Biochemist: The target is a transposase IS30-like HTH domain-containing protein from Thermoproteota.

Target sequence: MPSVEECLEIVEKLYSQGIPVKEIAKHCGNSMSTVYKALDRLEAMGRIRRRKGRYRRHRRLSDEELAQIRELYLSGASVYEIAKRLDRPESTIYYALKRLGLK

Starting minibinder sequence: MTPLEKAQDDLIDELYVLIDLAKEGLISSAEARRKLSGFEARYEALENSTEFTQDDDAAMEEIHRLRSEFERVIERMEAAEQ

Predicted structure:
């Protein structure tokens, strides 16, 4: 497997051209993991900027959501009901409750 | 929402909250390591999907970044235990 260091130039070149990571990986031993590590390093070096996508819904729970989880849970809502209401996975609600000291 | 998008969203959501738990000391390093290890099958399944849009690529990049952050947090926890 080529090292992350050995892939930096080819990853930088192909990524800036809009080539999908899966296709870039073919030049780095068919390892998407190596490509992602190269991208992290290139970004830290200021040599690339991350491509934009429509994954805005992939975000950390806000303080408002945490407060809502607490209020709903203390009012008797189940993890399932809270998850459904906030449109979040049950596992996310479970772990949020652990953060809040309620599980 | 496609099955791929849902699987990506779920993993991103879970990674965010687990990282916060680990940083706050509310999960042991052993449990955190077990969760990180358990993500590998889910991550591998996502990588083997045959159709990726630009949004799917961006989501995979975020998942990788979060995995790396989670592992770094776990490594710091483990180092502090030595």
């Amino acid at each position: 497997m080529p090292s992350v260091e050995e892939c930096l130039e080819i990853v930088e070149k192909l990524y800036s051209q809009g080539i999908p990571v899966k296709e870039i990986a073919k030049h780095c031993g068919n390892s998407m993991s190596t490509v992602y590590k190269a991208l992290d390093r290139l970004e830290a070096m200021g040599r690339i900027r991350r491509r934009k996508g429509r994954y805005r819904r992939h975000r950390r729970l806000s303080d408002e959501e945490l407060a809502q989880i607490r209020e709903l849970y203390l009012s008797g809502a189940s993890v399932y009901e809270i998850a459904k209401r906030l449109d979040r996975p049950e596992s996310t609600i479970y772990y949020a409750l652990k953060r809040l000291g309620l599980k | 929402m496609t099955p791929l998008e849902k699987a990506q969203d779920d993993l991103i959501d879970e990674l965010y909250v687990l990282i916060d738990l680990a940083k706050e000391g509310l999960i042991s390093s052993a449990e955190a390591r077990r969760k990180l290890s358990g993500f590998e099958a889910r991550y591998e399944a996502l990588e083997n999907s045959t159709e990726f849009t630009q949004d799917d690529d961006a989501a995979m990049e975020e998942i990788h970044r979060l995995r790396s952050e989670f592992e770094r947090v776990i490594e710091r926890m483990e180092a502090a235990e030595q």

Structural biologist: All the structures and outcomes here are computed predictions, untested by experiment.

Biochemist: What does D57Y, in the binder's third helix, do?

Structural biologist: The modelled interface improves greatly. The aspartate touches target P20 and forms a salt bridge with R51. Tyrosine gives up that bridge but spreads across target P20, V21, K22 and M32, which suggests that this largely nonpolar patch suits a ring better than a short acid. The change is carried forward.

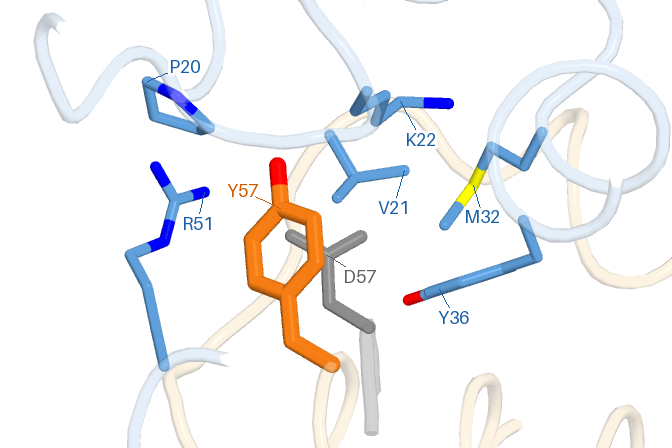
D57Y, with the old side chain gray, the new one orange, and target P20, V21, K22, M32, Y36 and R51 blue. Throughout, dashed lines are the polar contacts of just the one model drawn; the discussion ignores those that don't recur across predictions.

Biochemist: On that design, what about S49G, in the loop after helix 2?

Structural biologist: Predicted binding is essentially unchanged. The hydrogen bond to target K22 comes from the binder's backbone, so glycine makes it too. The best design so far keeps serine.

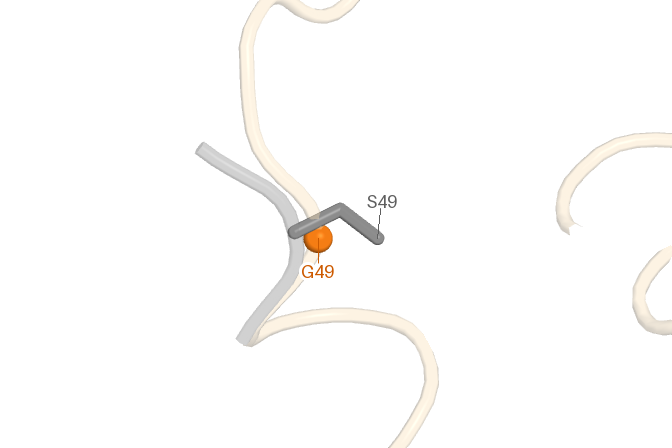
S49G, with no target residue near enough to draw.

Biochemist: And V17A/N48Q/E61D, one change in each helix?

Structural biologist: This design is predicted to bind more tightly. Alanine still meets target T92 and Y95, position 48 still only grazes target K22, and aspartate keeps the contact with target Y36 and the salt bridge to R50. Binder M60 now reaches target Y36, while binder K35 loses its hydrogen bond to target Y95. Shorter side chains may let the helices settle better, but no single change can be credited. All three stay.

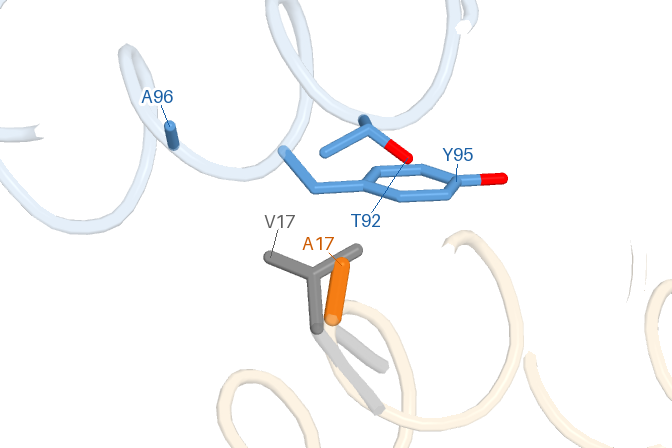
V17A beside target T92, Y95 and A96.

Biochemist: How does I12M/L18W/K35I fare?

Structural biologist: The modelled interface deteriorates. In helix 1, position 12 moves from target Y55 to H58, and tryptophan loses leucine's contact with target Y95, so extra bulk seems to buy nothing there. Isoleucine, in helix 2, finds no lasting partner. The changes are dropped.

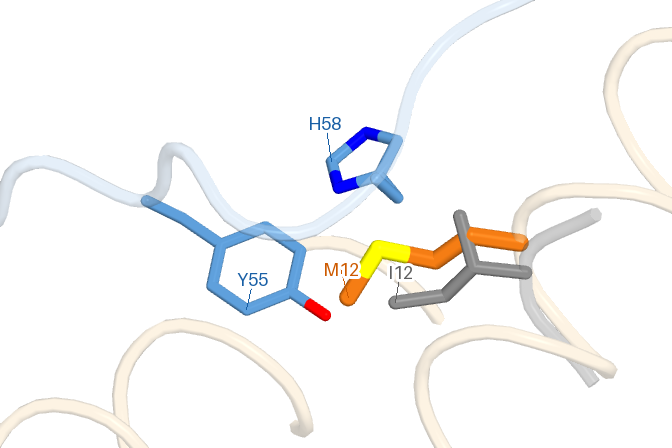
I12M with target Y55 and H58.

Biochemist: What about E5D/I12S/D20W, all in helix 1?

Structural biologist: It is predicted to bind much more weakly. The shorter residues at 5 and 12 lose target R57 and Y55, respectively. Tryptophan lies against target Y95, K98 and R99, but cannot replace the aspartate's salt bridges to R60 and R99. Losing an acid between these arginines is plausibly part of the cost.

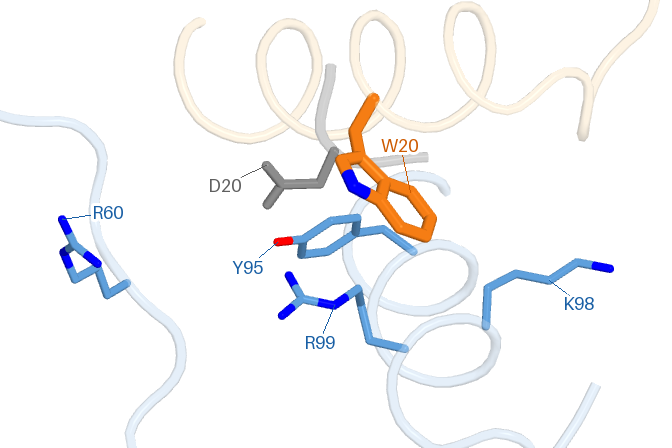
D20W among target R60, Y95, K98 and R99.

Biochemist: The next step is L18A/Y43F/S49N.

Structural biologist: Predicted binding weakens. Alanine hardly reaches target Y95, while asparagine preserves the backbone bond to target K22. In helix 2, phenylalanine touches target M32 and Y36 as well as tyrosine's partner, S33. That wider contact does not rescue the combination.

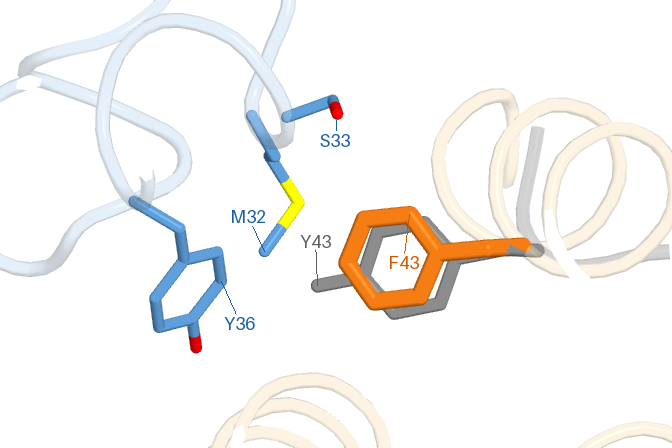
Y43F with target M32, S33 and Y36.

Biochemist: What happens with E14W/K35L/E47Q?

Structural biologist: The modelled interface deteriorates sharply, and the binder cannot be placed reliably, so its new contacts are unknown. Beforehand, binder E14 hydrogen-bonds to target S91, and binder E47 to the backbone of target M32 and S33. Disturbing those polar anchors is a possible cause.

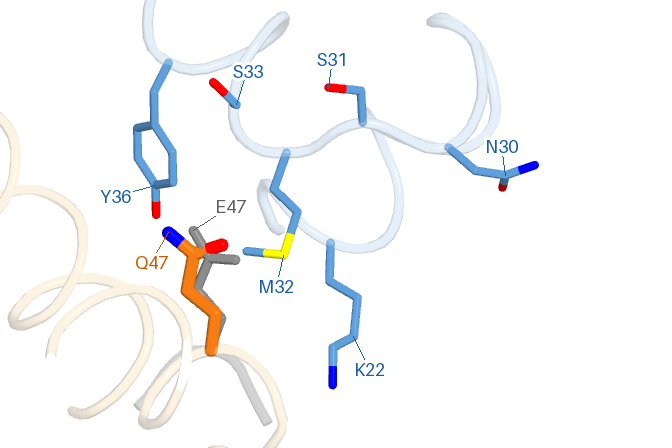
E47Q near target K22, S31, M32 and S33.

Biochemist: And D9A/E40D/F70L?

Structural biologist: The modelled interface improves, and this becomes the best design so far. Alanine in helix 1 surrenders a hydrogen bond to target Y55 and a salt bridge to R57, and only brushes Y55 and R59. Binder positions 40 and 70, in helices 2 and 3, have no stable target contact before or after. The contacts don't explain the gain, though that salt bridge appears dispensable.

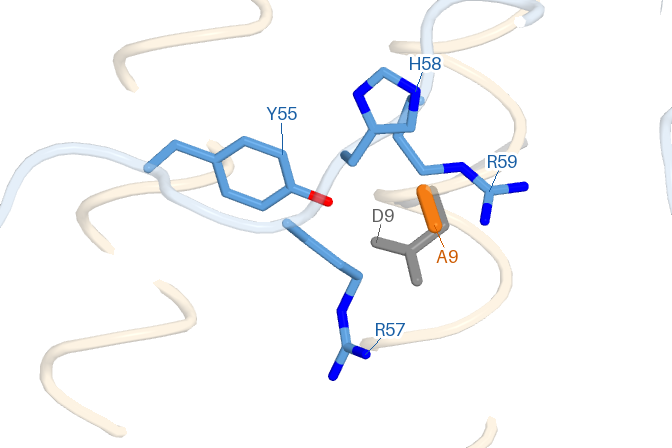
D9A beside target Y55, R57, H58 and R59.

Biochemist: From there, what does D10N/Y43H/D61S do?

Structural biologist: Much weaker binding is predicted. Asparagine still touches target P89, histidine shifts from target S33 to Y36, and serine replaces the salt bridge to target R50 with a hydrogen bond. Binder E47 also loses its hydrogen bond to target M32, and binder Y57 those to target K22 and Y36, so the damage seems to spread beyond the changed positions.

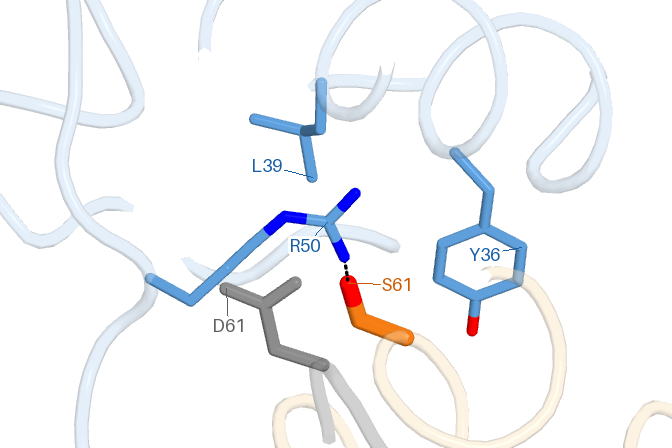
D61S with target Y36, L39 and R50.

Biochemist: How about E14M/E47W/Y57E?

Structural biologist: The modelled interface deteriorates badly. Methionine loses the hydrogen bond to target S91. Tryptophan covers target V21, K22, M32 and Y36 but forfeits the bonds to the M32 and S33 backbone. Glutamate at 57 pairs with target R51 and bonds to V21, yet abandons P20, K22 and M32. That fits the earlier preference for a ring there, though the other changes may share the blame.

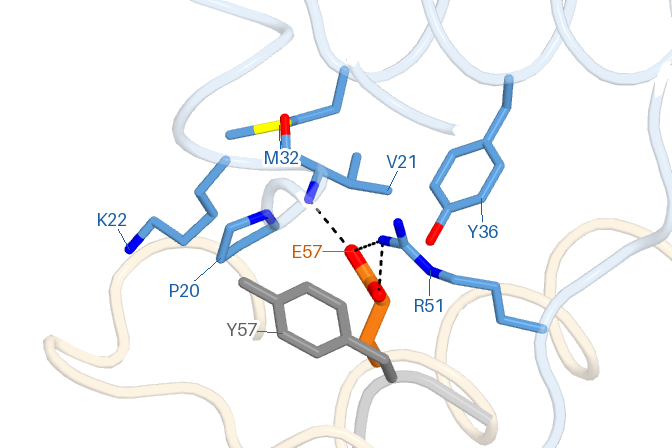
Y57E among target P20, V21, K22, M32, Y36 and R51.

Biochemist: What does Y43F do alone?

Structural biologist: The design is predicted to bind far more weakly. The ring keeps target S33 and adds Y36, but binder Y57 loses its hydrogen bond to the backbone of target K22. Only a hydroxyl has been removed, so it seems to matter, perhaps by organizing nearby residues, since it shows no hydrogen bond of its own to the target.

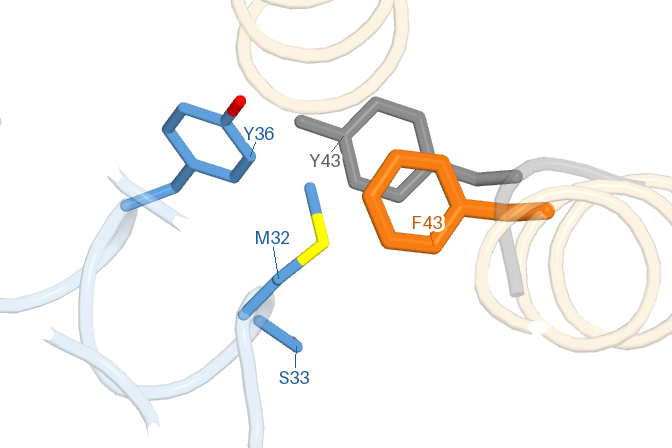
Y43F beside target M32, S33 and Y36.

Biochemist: And D10G/E24Q/E47Y?

Structural biologist: There is a large deterioration in the modelled interface, and the binder shifts position. Glycine scarcely meets target P89, and glutamine loses the salt bridge to target R99. Tyrosine rests against target K22 and M32 without glutamate's hydrogen bonds. Glycine may also loosen helix 1, but these effects can't be separated.

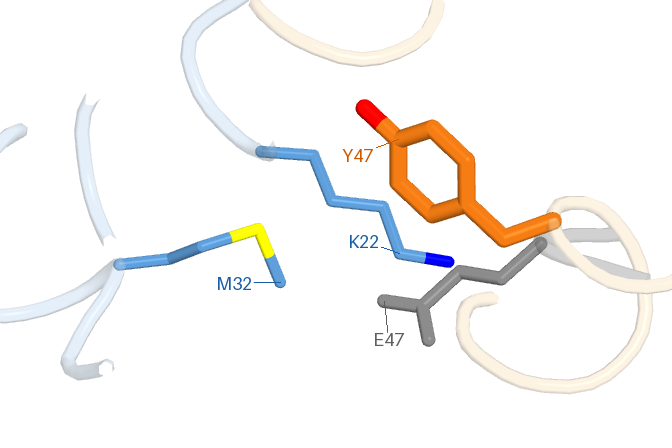
E47Y with target K22 and M32, the old binder superimposed on the new pose.

Biochemist: What comes of Y16H/D61S/S68N?

Structural biologist: Binding is expected to be weaker. Histidine keeps target R60 and adds a hydrogen bond to H58, while asparagine in helix 3 gains one to target D40. Serine, however, loses the salt bridge to target R50, and binder M60 leaves target Y36. The new hydrogen bonds apparently don't compensate.

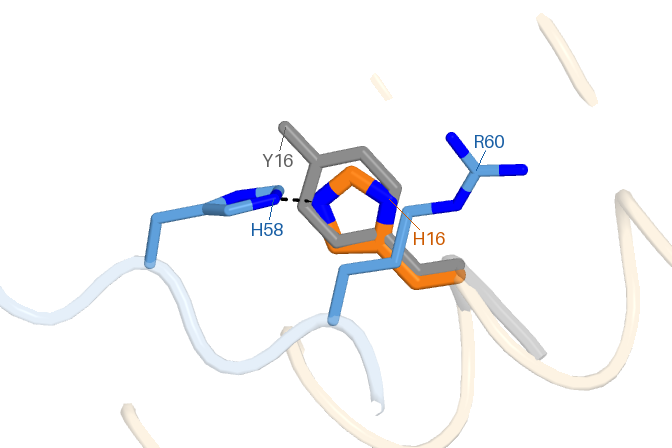
Y16H with target H58 and R60.

Biochemist: Next comes A17V/L18A/Y43F.

Structural biologist: The modelled interface deteriorates. Valine keeps target Y95 but trades T92 for S91, alanine at 18 loses target Y95, and phenylalanine adds target M32 and Y36. Binder D13 and E14 lose their hydrogen bonds to target T92 and S91, suggesting that helix 1 sits less well.

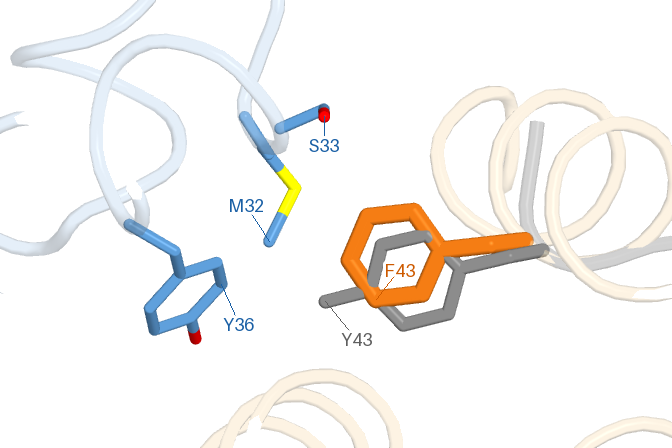
Y43F near target M32, S33 and Y36.

Biochemist: What does I12W/Y16D/L21Q do in helix 1?

Structural biologist: Far weaker binding is predicted, and no dependable arrangement of the complex emerges. In the best design so far, binder I12 lies against target Y55 and R59, binder Y16 against target R60, and binder L21 against target Y95 and K98. Enlarging the first while making the other two more polar may spoil this face of the helix, but there are no reliable new contacts to confirm that.

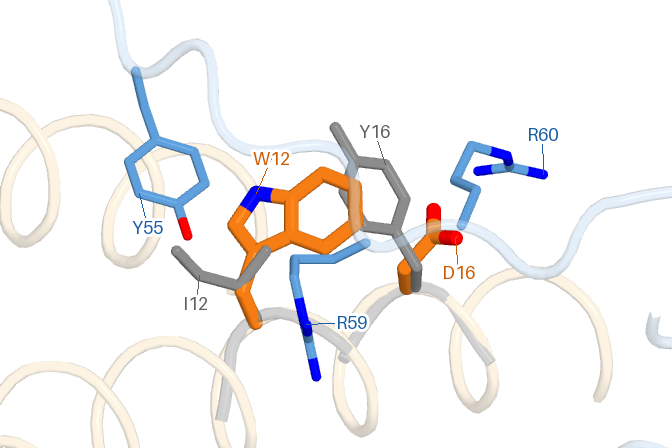
I12W/Y16D with target Y55, R59 and R60, the variant superimposed on the earlier design's pose.

Biochemist: What about K6N/A58L/H64L?

Structural biologist: It is predicted to bind more weakly. Position 6 remains marginal, and leucine at 58 gains target K52 and G53. Further along helix 3, leucine at 64 touches target S33 and Y36 but loses histidine's contact with K37 and hydrogen bond to D40. That charged patch may prefer a polar partner, although binder D13 also loses target P89 and T92.

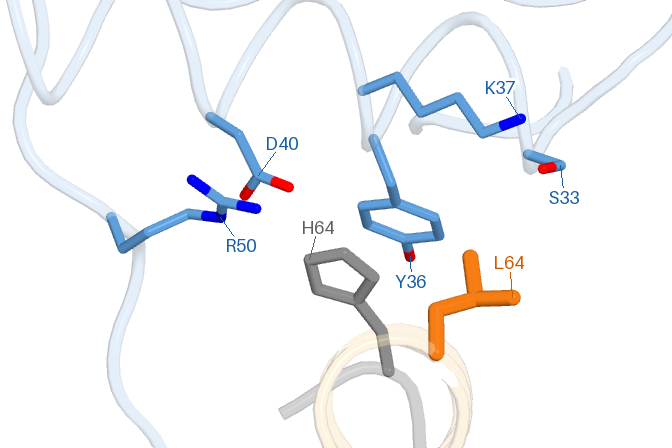
H64L among target S33, Y36, K37, D40 and R50.

Biochemist: And Y43E by itself?

Structural biologist: The modelled interface deteriorates severely. Glutamate loses tyrosine's contact with target S33 and finds no lasting replacement. Binder Y57 also comes away from target V21 and M32 and loses its hydrogen bond to the K22 backbone. Both single changes at 43 thus unsettle binder Y57, which suggests that one tyrosine helps hold the other in place.

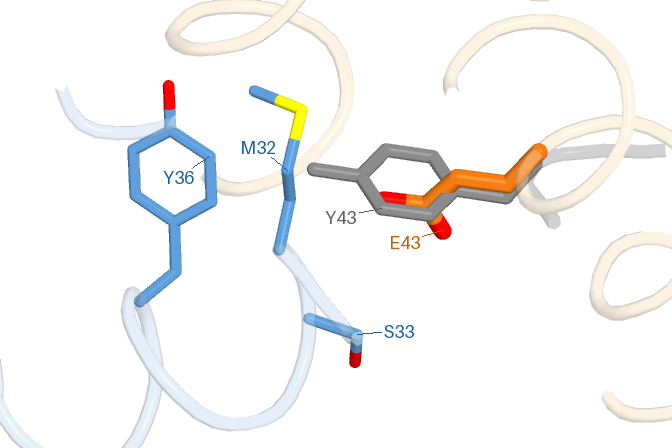
Y43E with target M32, S33 and Y36.

Biochemist: How does A9D/Y43F/S49N turn out?

Structural biologist: The prediction is for weaker binding. Aspartate restores the salt bridge to target R57, phenylalanine moves from target S33 to Y36, and asparagine keeps the backbone bond to target K22. Since Y43F is harmful alone, it is the likeliest cause, and the recovered bridge does not appear to make up for it.

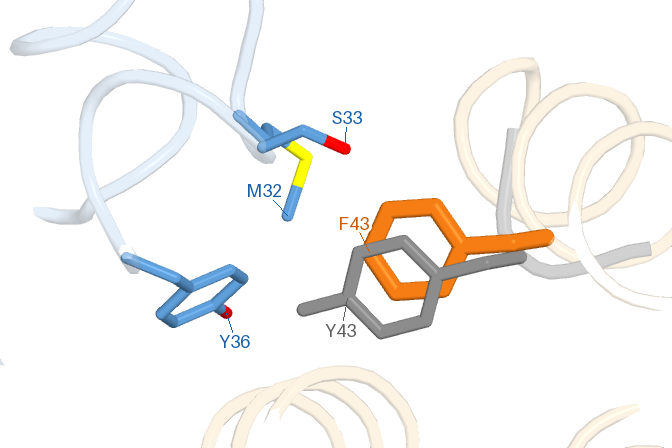
Y43F alongside target M32, S33 and Y36.

Biochemist: What happens with A9N/E47F/D61Y?

Structural biologist: The modelled interface deteriorates. Asparagine reaches target R59. Phenylalanine spreads over target K22, A25, N30 and M32 but cannot make glutamate's hydrogen bonds to the M32 and S33 backbone. Tyrosine at 61 touches target Y36 and R50 without the salt bridge. At both sites a ring replaces a specific polar interaction with packing, which seems a poor trade, though no change is isolated.

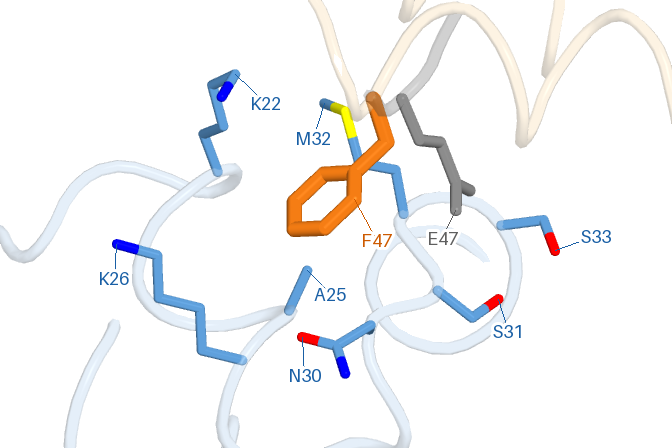
E47F among target K22, A25, N30, S31, M32 and S33.

Biochemist: Which design is best overall?

Structural biologist: The one reached at the D9A/E40D/F70L step. Relative to the start it carries D9A/V17A/E40D/N48Q/D57Y/E61D/F70L, and it is predicted to bind much more tightly, with a confidently modelled interface.

Final sequence: MTPLEKAQADLIDELYALIDLAKEGLISSAEARRKLSGFDARYEALEQSTEFTQDDYAAMDEIHRLRSELERVIERMEAAEQ

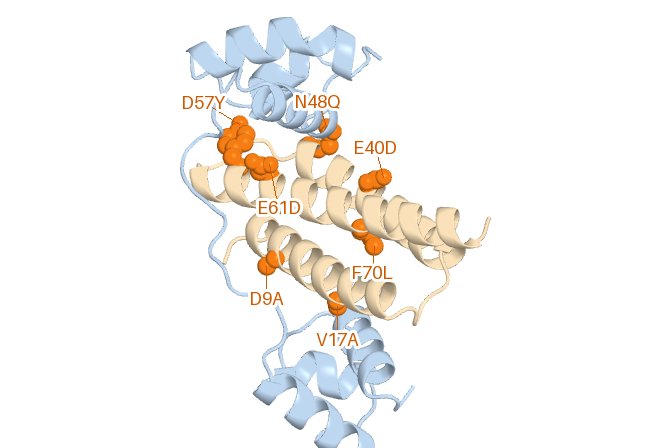
The whole final complex, with the target pale blue, the binder pale orange, and side chains that differ from the start as orange spheres.

Biochemist: So what does this target want from a binder?

Structural biologist: The predictions favor a binder that covers two patches. On helix 1, they favor acids facing the target's arginines and hydroxyls: binder D13 at target R88 and T92, binder E14 at target S91, binder D20 between target R60 and R99, and binder E24 at target R99. Alongside these, a small A17 and the nonpolar L18 and L21 of the binder surround target Y95, while binder I12 and Y16 cover target Y55, R59 and R60.

On helices 2 and 3, the clearest evidence is for two tyrosines: binder Y57 across target P20, V21, K22 and M32, and binder Y43, which seems to support it. The predictions also favor glutamate at 47 for the backbone of target M32 and S33, an acid at 61 for target R50, and histidine at 64 for target D40. Those preferences, like the ones in helix 1, rest on combined changes and are less certain.

The predictions argue against replacing binder Y43, even with phenylalanine, against putting large aromatic rings in place of the acids at binder positions 14, 20, 47 or 61, and against shrinking or enlarging binder L18. Salt bridges need judging individually, since the modelled interface improves in steps that give up bridges to target R51 and R57.